Our starting design is a nanobody, modelled with all three of its CDR loops against a largely helical face of a TetR family transcriptional regulator from Chloroflexota. The target sequence may be just one domain of that protein.

Here is the target: MGKRRWLNCELVIGRAMVMADAAGSATAVSLTALAESLDVRALSLYNHVASLEDLQHGMAVAGVRLLLDELRVAAVGLVARPSLEAMAHAYGHFAHNHPGIYPLTVRAPEPDDAELGMLAQELV

And here is the starting nanobody: QVQLVESGGGLVQAEGSLRLSCLVSGDIDYALAIGWYRQAPGKQREFVARIIVRSKIDYADSVRGRFTISKDNSKKTLYLQMGSLQPEDTAVYYCRLLSLSSYWGQGTQVTVSS

Modelled complex:
């Protein structure tokens, strides 16, 4: 019997985000492909995500958090117009460098996506 | 959890070379990017170089052609080879890993004298 990889939600979502950016699209990530990448059975993934839609929601939340962090890092020590310019450059850089994840960050929040709504408001 | 420890900083004369290392503890399998930033006294932290998913490499214009970023996945180590160093390269250099969160090292001082 081979050694099984320990799973948690962070590893599942994190691996999916890497796969999406490597392929240039989140649509390249299926639960089957993710299970193969983690060397686990697909049934094991359902302990951590309820569906592909739930996985993509987790990826979107994580993606917004990362985008906000990039903007914060770019703006440190700046105010007014220089801060806005630095954030605009950081935004464009994020979109370019994260082609799988970035489109997930521009989706409108669903009614039950209060966490995404709160994180998206931090951009304003 | 991910922890980052930089090393290899020090004092070097202008036109000299230095190699920085960043040891990563934790699961690097889901890193979206890993790279280097720097901060000189009284200045804002600035990007230096990074490796993005699928080994795409990105450099700040001020270091392109002088610095080389690389990694060794078996040793969980990120490197920055710095050549043709100038006094304006003096800064604390930070390793950064981007995953579900942004993780930073504590930094290593690089001082370039004339």
């Amino acid at each position: 019997m081979g050694k099984r990889r320990w799973l948690n939600c962070e590893l599942v979502i994190g691996r999916a985000m890497v796969m999406a950016d490597a392929a240039g699209s989140a649509t390249a990530v299926s639960l089957t492909a993710l299970a193969e990448s983690l060397d686990v059975r697909a049934l094991s993934l359902y302990n951590h995500v309820a569906s592909l839609e739930d996985l993509q929601h987790g990826m979107a939340v994580a993606g917004v958090r990362l985008l906000l962090d990039e903007l914060r890092v770019a703006a440190v020590g700046l105010v007014a117009r220089p801060s806005l310019e630095a954030m605009a450059h950081a935004y464009g850089h994020f979109a370019h460098n994260h082609p799988g994840i970035y489109p997930l960050t521009v989706r409108a929040p669903e009614p039950d996506d209060a966490e995404l709504g709160m994180l998206a408001q931090e951009l304003v | 959890q991910v922890q980052l420890v930089e090393s290899g900083g020090g004092l070097v004369q202008a036109e000299g070379s230095l190699r920085l290392s960043c040891l990563v503890s934790g699961d690097i399998d889901y890193a979206l990017a890993i790279g280097w930033y720097r901060q000189a006294p009284g200045k804002q932290r600035e990007f230096v170089a990074r490796i993005i998913v699928r080994s795409k490499i990105d450099y700040a214009d001020s270091v392109r052609g002088r610095f080389t970023i690389s990694k060794d996945n078996s040793k969980k180590t990120l490197y920055l080879q710095m050549g043709s160093l100038q006094p304006e390269d003096t800064a604390v250099y930070y390793c950064r890993l981007l995953s579900l969160s942004s993780y930073w090292g504590q930094g290593t001082q690089v001082t370039v004298s004339s």

Residues are numbered straight along each chain, with no antibody scheme. Every structure and every effect on binding here is a computed estimate, and none has been measured.

In CDR1, Asp29 and Tyr30 meet the target near its N-terminus, and Leu32 lies against its Met17 and Val18. CDR2 reaches from the target's Asp21 and Ala22 across to its His96 and Asn97. CDR3 sets leucines against the target's Ile13 and Leu66, and polar side chains against its Asp69 and Glu70. Each step makes one or more swaps in the nanobody's best version so far, which we call the parent.

We begin with tyrosine in place of Arg96, a CDR3 residue that forms salt bridges with the target's Asp69 and Glu70. In this variant, predicted recognition of the target is far poorer. No reliable bound arrangement emerges, probably because a neutral ring cannot pair with those acidic side chains.

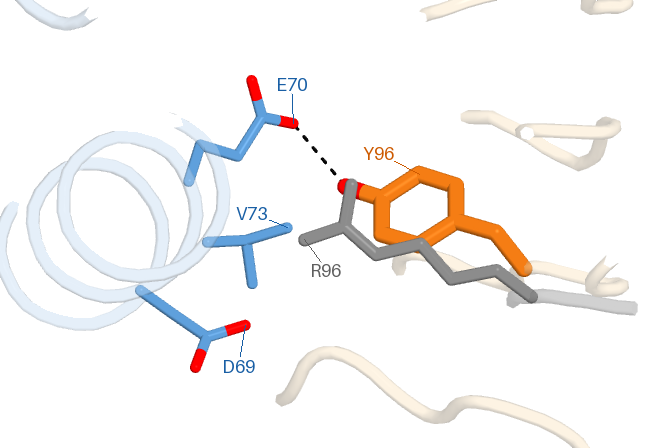
Tyrosine in place of Arg96 near the target's Asp69, Glu70 and Val73, with the old side chain gray, the new one orange and target residues blue. In every panel, a dashed line is a polar contact in that particular model; the text goes by what most predictions agree on, which may be fewer bonds.

Next comes lysine in place of the same Arg96. This variant looks, in the model, like a worse binder than the parent. Lysine keeps the salt bridge to the target's Glu70 but lets go of Asp69. Positive charge seems to do part of the job, while arginine's broad guanidinium group can span both acids.

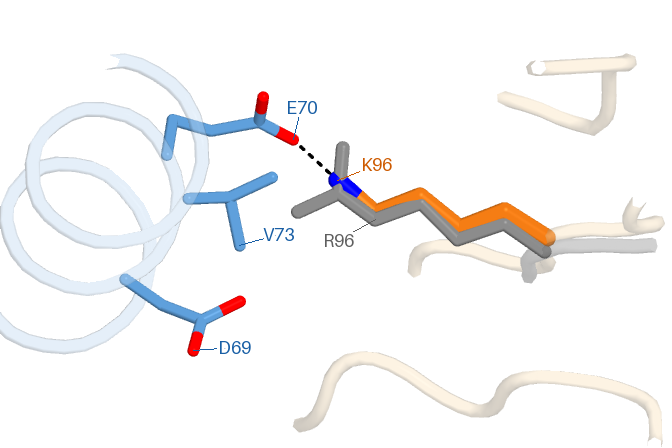
Lysine in place of Arg96, with the target's Asp69, Glu70 and Val73.

In CDR1, we try lysine in place of Asp29 and valine in place of Leu32. The aspartate pairs with the target's Arg5, and the leucine rests on its Met17, Val18 and Ile101. Predicted binding goes down sharply, and the nanobody's placement becomes uncertain. Charge repulsion or lost hydrophobic reach could each be responsible.

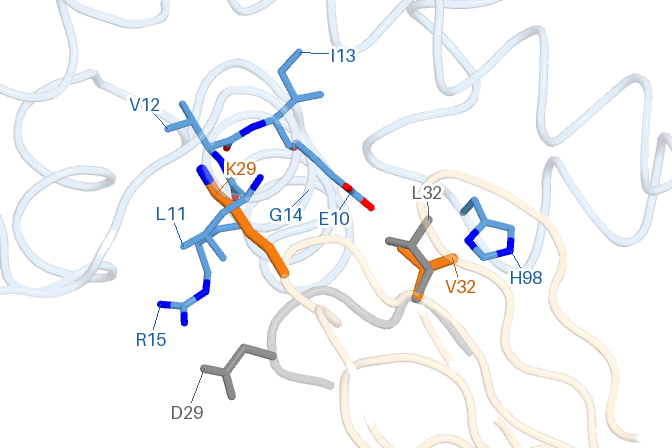
Lysine at 29 and valine at 32, laid onto the parent's pose, with the target's Glu10 through Arg15 and His98.

Now take glycine in place of Arg50, a CDR2 residue that only grazes the target's Glu70 and His93. The swap is expected to weaken the complex greatly, and no dependable pose remains. Such light contacts hardly explain that. Perhaps the arginine supports the nanobody's own shape, or its charge complements the nearby acids.

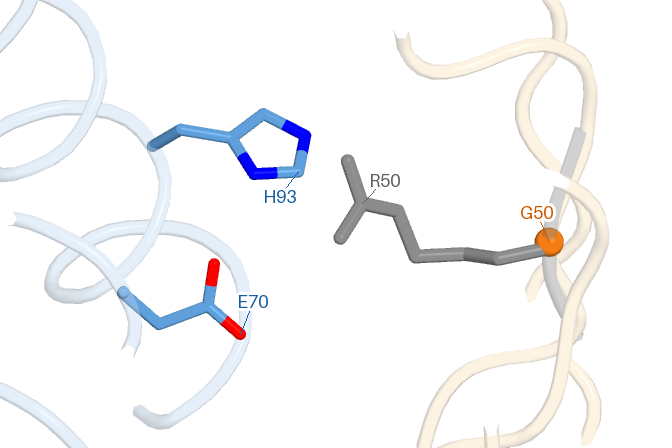
Glycine in place of Arg50, laid onto the parent's pose, with the target's Glu70 and His93.

Also in CDR2, we put leucine in place of Ile52, which leans on the target's Asn97. Seemingly, this variant's predicted affinity is higher than the parent's, so we carry it forward. Leucine still meets Asn97, while the nanobody's Tyr30 leaves the target's Gly14 and gains hydrogen bonds to its Arg5 and Arg15. Branching farther from the backbone may let the nanobody seat itself a little differently.

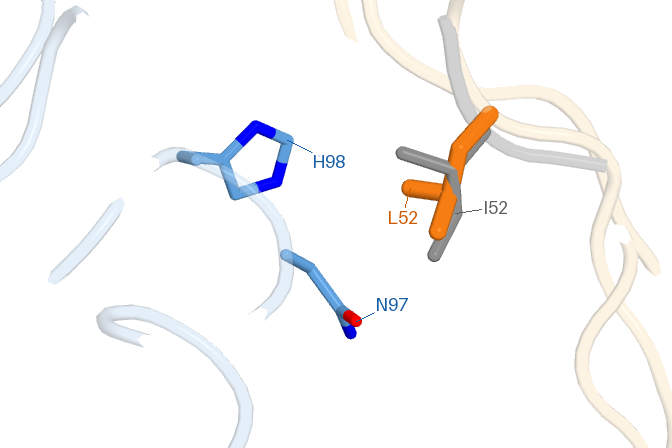
Leucine in place of Ile52, with the target's Asn97 and His98.

The next swap is isoleucine in place of Asp58, which just brushes the target's Asn97. Modelled recognition is better, and this becomes the parent. Isoleucine makes equally faint contact, while the nanobody's Tyr30 returns to the target's Gly14 and gives up its contacts with Arg5 and Arg15. These changes offer no clear reason for the gain.

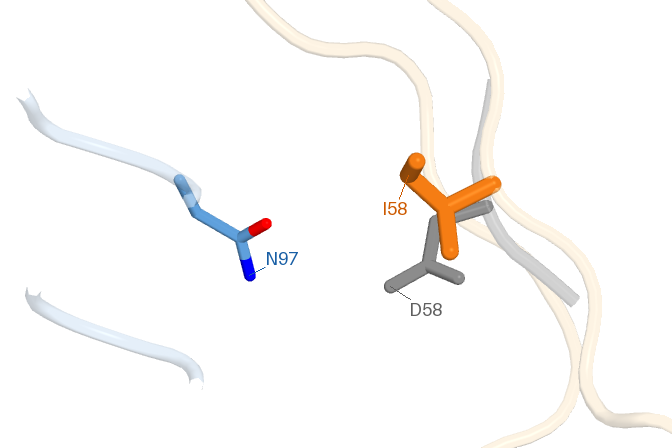
Isoleucine in place of Asp58, with the target's Asn97.

Then we combine isoleucine in place of Val53 with aspartate in place of Ser102. The valine sits against the target's Asp21 and Ala22, and the serine hydrogen bonds to its Asp69. The variant looks like a far worse binder in the prediction, with no convincing pose. Putting an acid beside Asp69 is a plausible cause, though crowding at 53 could contribute.

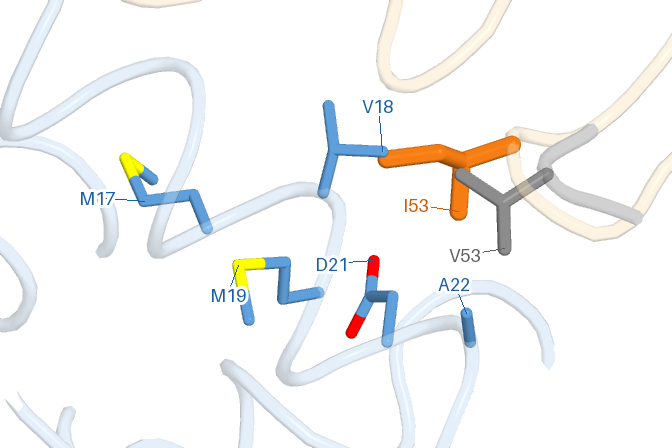
Isoleucine in place of Val53, laid onto the parent's pose, with the target's Val18, Asp21 and Ala22.

What about lysine in place of Val53, on its own? Computed binding drops steeply, and the model cannot settle on a complex. Although the target's Asp21 offers an opposite charge, this spot may be too snug for a long, charged side chain.

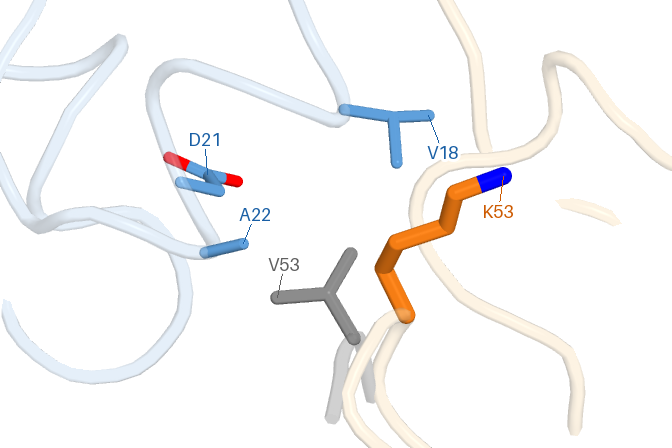
Lysine in place of Val53, laid onto the parent's pose, with the target's Val18, Asp21 and Ala22.

One residue along, we try leucine in place of Arg54, which rests on the target's Ala22 and hydrogen bonds to its backbone. This is expected to weaken the complex. Leucine still touches Ala22, but its side chain cannot donate a hydrogen bond, which likely accounts for the loss.

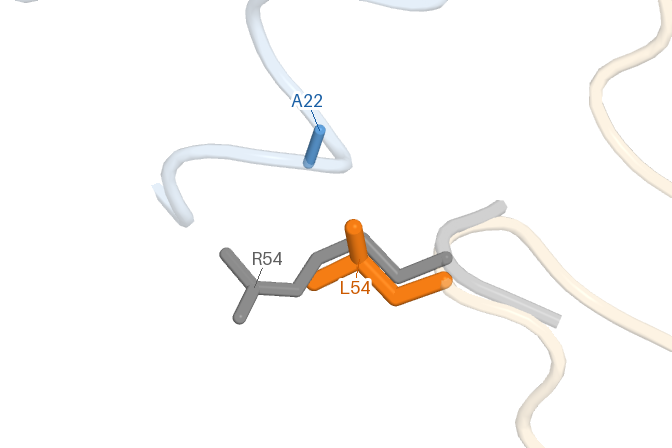
Leucine in place of Arg54, with the target's Ala22.

The following step pairs phenylalanine in place of Leu32 with leucine in place of Arg50. Leu32 covers the target's Met17, Val18 and Ile101, while Arg50 now skims its Asn97. Predicted affinity is much lower, and the pose is unreliable. The ring may be too bulky, but removing Arg50 has been costly before, so neither swap can be singled out.

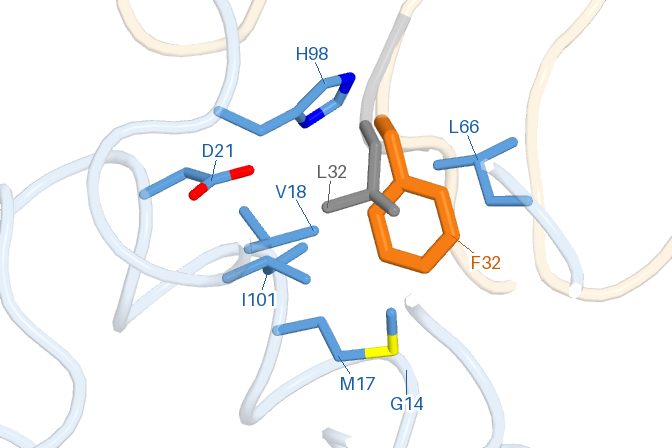
Phenylalanine in place of Leu32, with target residues including Met17, Val18, Leu66 and Ile101.

Over in CDR3, we put glycine in place of Ser101, which scarcely reaches the target's Leu66. Predicted recognition is essentially intact, and we keep the parent. Glycine is just as marginal a neighbour to Leu66, suggesting that the serine side chain contributes little.

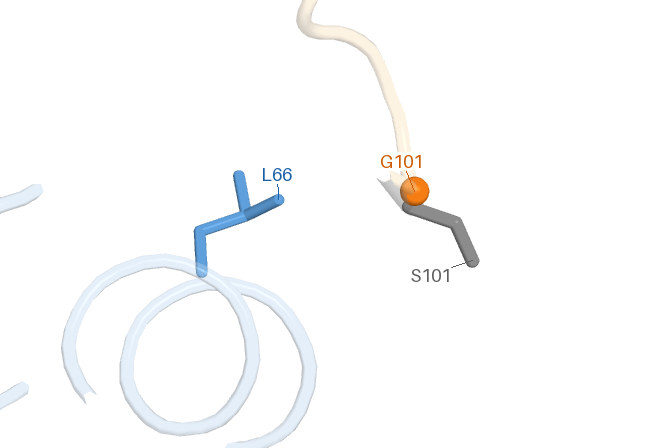
Glycine in place of Ser101, with the target's Leu66.

Back at the target's Ala22, we try phenylalanine in place of Arg54, with its packing and backbone hydrogen bond. The modelled variant looks like a much worse binder than the parent, and has no trustworthy placement. Like leucine, phenylalanine lacks a donor, and its rigid ring may be harder still to accommodate.

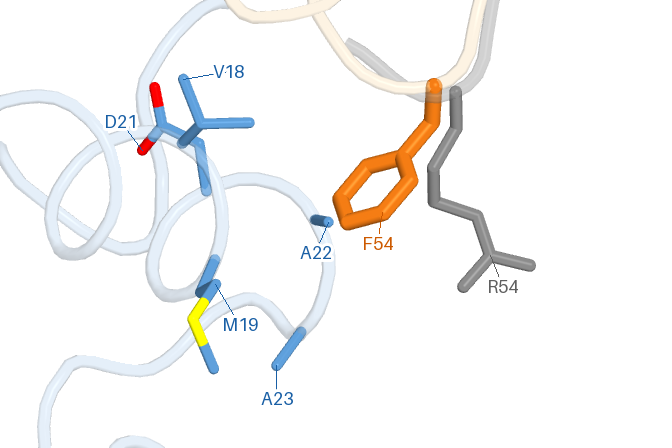
Phenylalanine in place of Arg54, laid onto the parent's pose, with the target's Val18, Asp21, Ala22 and Ala23.

Now we take leucine in place of Val53 and arginine in place of Leu100. The valine meets the target's Asp21 and Ala22, and Leu100 lies along its Glu10, Ile13 and Gly14. Predicted binding falls a long way, leaving no credible pose. Both swaps lengthen a closely packed side chain, and one adds charge beside a hydrophobic surface, so either might be the cause.

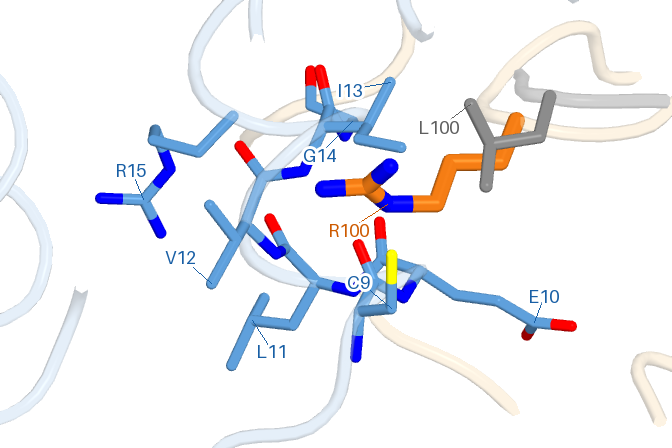
Arginine in place of Leu100, laid onto the parent's pose, with the target's Glu10, Ile13, Gly14 and their neighbours.

Next is arginine in place of Leu52, the residue resting on the target's Asn97. We expect from the model a greatly weakened complex, and no clear binding mode appears. A long, charged side chain presumably fits poorly where a compact hydrocarbon sits well.

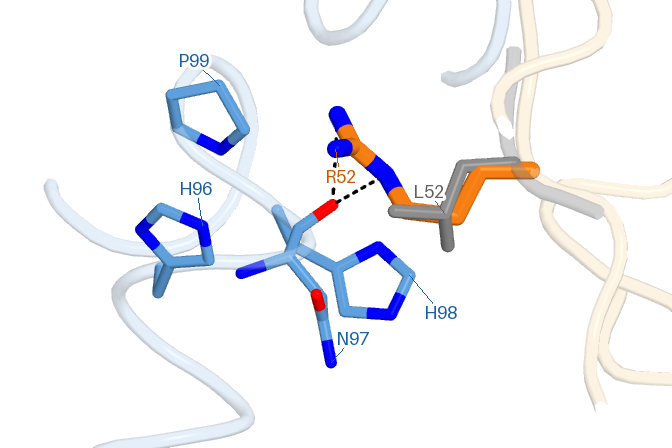
Arginine in place of Leu52, with the target's His96, Asn97, His98 and Pro99.

We return to the light touch of Arg50 on the target's Asn97, and put glutamine in its place. Computed affinity is lower than the parent's. Glutamine grazes Asn97 too, so the contacts don't explain the difference. It costs less than glycine did, hinting that a long polar side chain replaces part of what arginine provides.

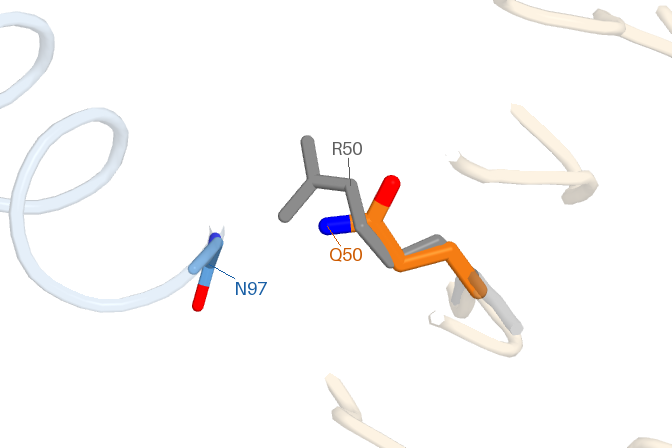
Glutamine in place of Arg50, with the target's Asn97.

Then comes tyrosine in place of Leu52, again facing the target's Asn97. Predicted recognition is far poorer. Yet the ring touches both Asn97 and His98, the nanobody's Arg50 gains a salt bridge to the target's Glu70, and its Lys56 hydrogen bonds to Asn97. Meanwhile, framework Gln44 loses its hydrogen bond to the backbone of the target's Val76. The bulky ring may shift the whole nanobody, so that added contacts come with a poorer overall fit.

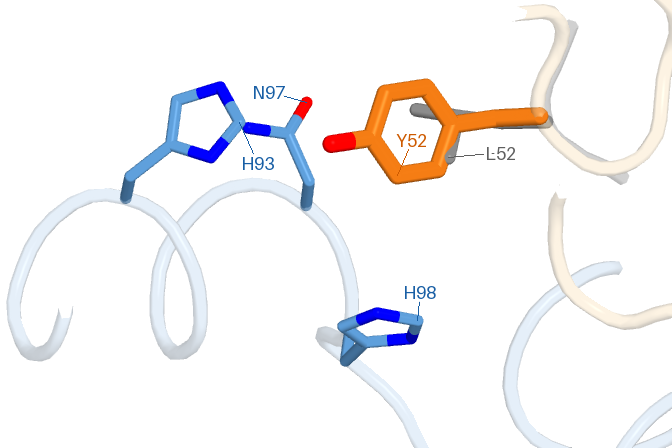
Tyrosine in place of Leu52, with the target's His93, Asn97 and His98.

In CDR3, we combine isoleucine in place of Leu100 with tryptophan in place of Ser101. The leucine lies on the target's Glu10, Ile13 and Gly14, while the serine hardly meets its Leu66. This looks like a better binder in the model, and becomes the parent.

Ile100 keeps the target's Glu10 and Ile13, trades Gly14 for Ala62, and makes a backbone hydrogen bond to Arg65. Trp101 lies against that arginine and hydrogen bonds to Glu10. The nanobody's Leu32 also exchanges the target's Ile101 for Asp21. An indole offers both a flat face and a donor, which plausibly suits this site, but the two swaps share the credit.

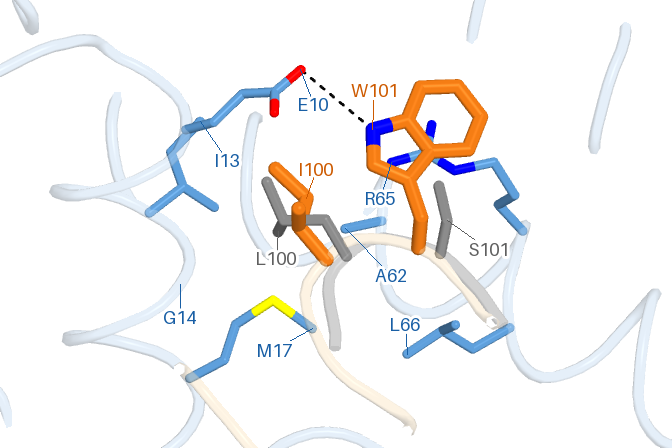
Isoleucine at 100 and tryptophan at 101, with target residues including Glu10, Ile13, Ala62 and Arg65.

Now consider arginine in place of Tyr30 and leucine in place of Val53. In this parent, the tyrosine rests on the target's Leu11 and Arg15, and the valine on its Val18, Asp21 and Ala22. Predicted binding goes down heavily, with no well-defined complex. The new arginine may be repelled by the target's Arg5 and Arg15, though leucine at 53 has appeared in a large loss before.

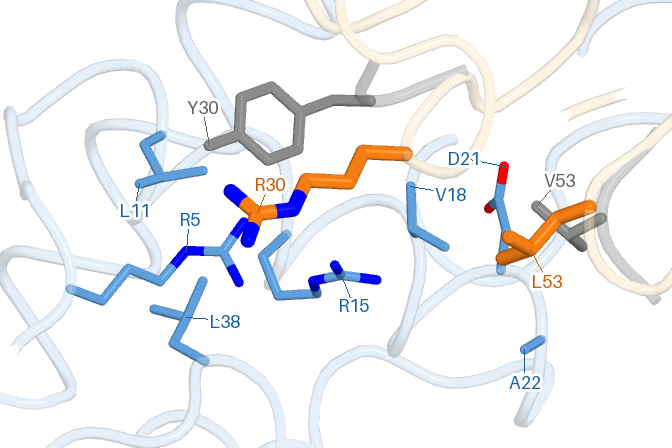
Arginine at 30 and leucine at 53, laid onto the parent's pose, with target residues including Arg5, Leu11, Arg15, Val18 and Ala22.

We also put aspartate back in place of Ile58, which is only just within reach of the target's Asn97. This is expected to leave the complex about unchanged, and the parent stays. The contact remains faint. Whatever isoleucine offered earlier, it seems to matter little in this background.

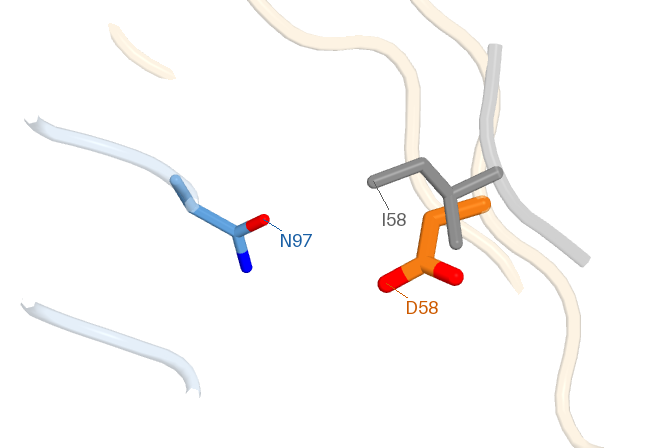
Aspartate in place of Ile58, with the target's Asn97.

That leaves a best design carrying Leu52, Ile58, Ile100 and Trp101. It is predicted to bind far better than the start, with a confidently modelled interface.

Here is its sequence: QVQLVESGGGLVQAEGSLRLSCLVSGDIDYALAIGWYRQAPGKQREFVARILVRSKIIYADSVRGRFTISKDNSKKTLYLQMGSLQPEDTAVYYCRLLSIWSYWGQGTQVTVSS

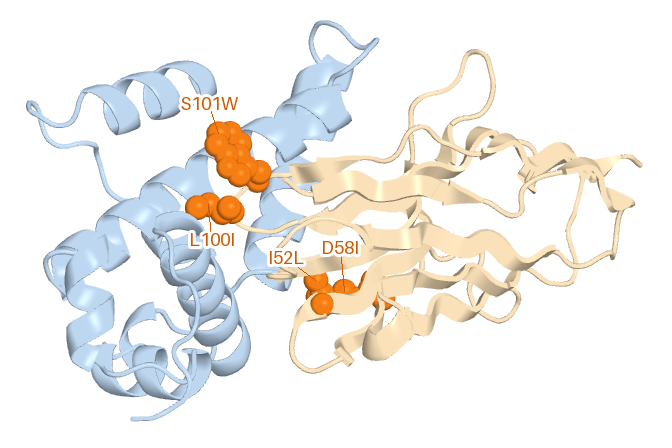
The whole final complex, with the target pale blue, the nanobody pale orange and the side chains that differ from the start as orange spheres.

So what does this target want? In CDR3, the predictions favor arginine at 96 to span the target's Asp69 and Glu70, with Ser102 donating a hydrogen bond alongside and Leu98 covering the target's Leu66. They favor Ile100 and Trp101 as a pair, supplying hydrophobic surface and hydrogen bonds around the target's Glu10, Ile13, Ala62 and Arg65.

In CDR2, they favor compact aliphatic side chains, leucine at 52 and valine at 53. They also favor arginine at 50 and 54, although the final model shows no substantial contact for the first and only packing for the second. Position 58 appears tolerant. Tyr30 and Leu32 cover the target's helix from Leu11 to Asp21, but were only swapped alongside other residues. Framework Gln44 and Trp104, never varied, meet the target around its Val73 to Leu78.

The predictions argue against replacing the arginines at 50, 54 and 96, against a ring or a long charged side chain at 52, and against lysine at 53. Less certainly, since the evidence comes from paired swaps, they discourage larger aliphatic residues at 53, an acid facing the target's Asp69, and positive charge near its Arg5 and Arg15.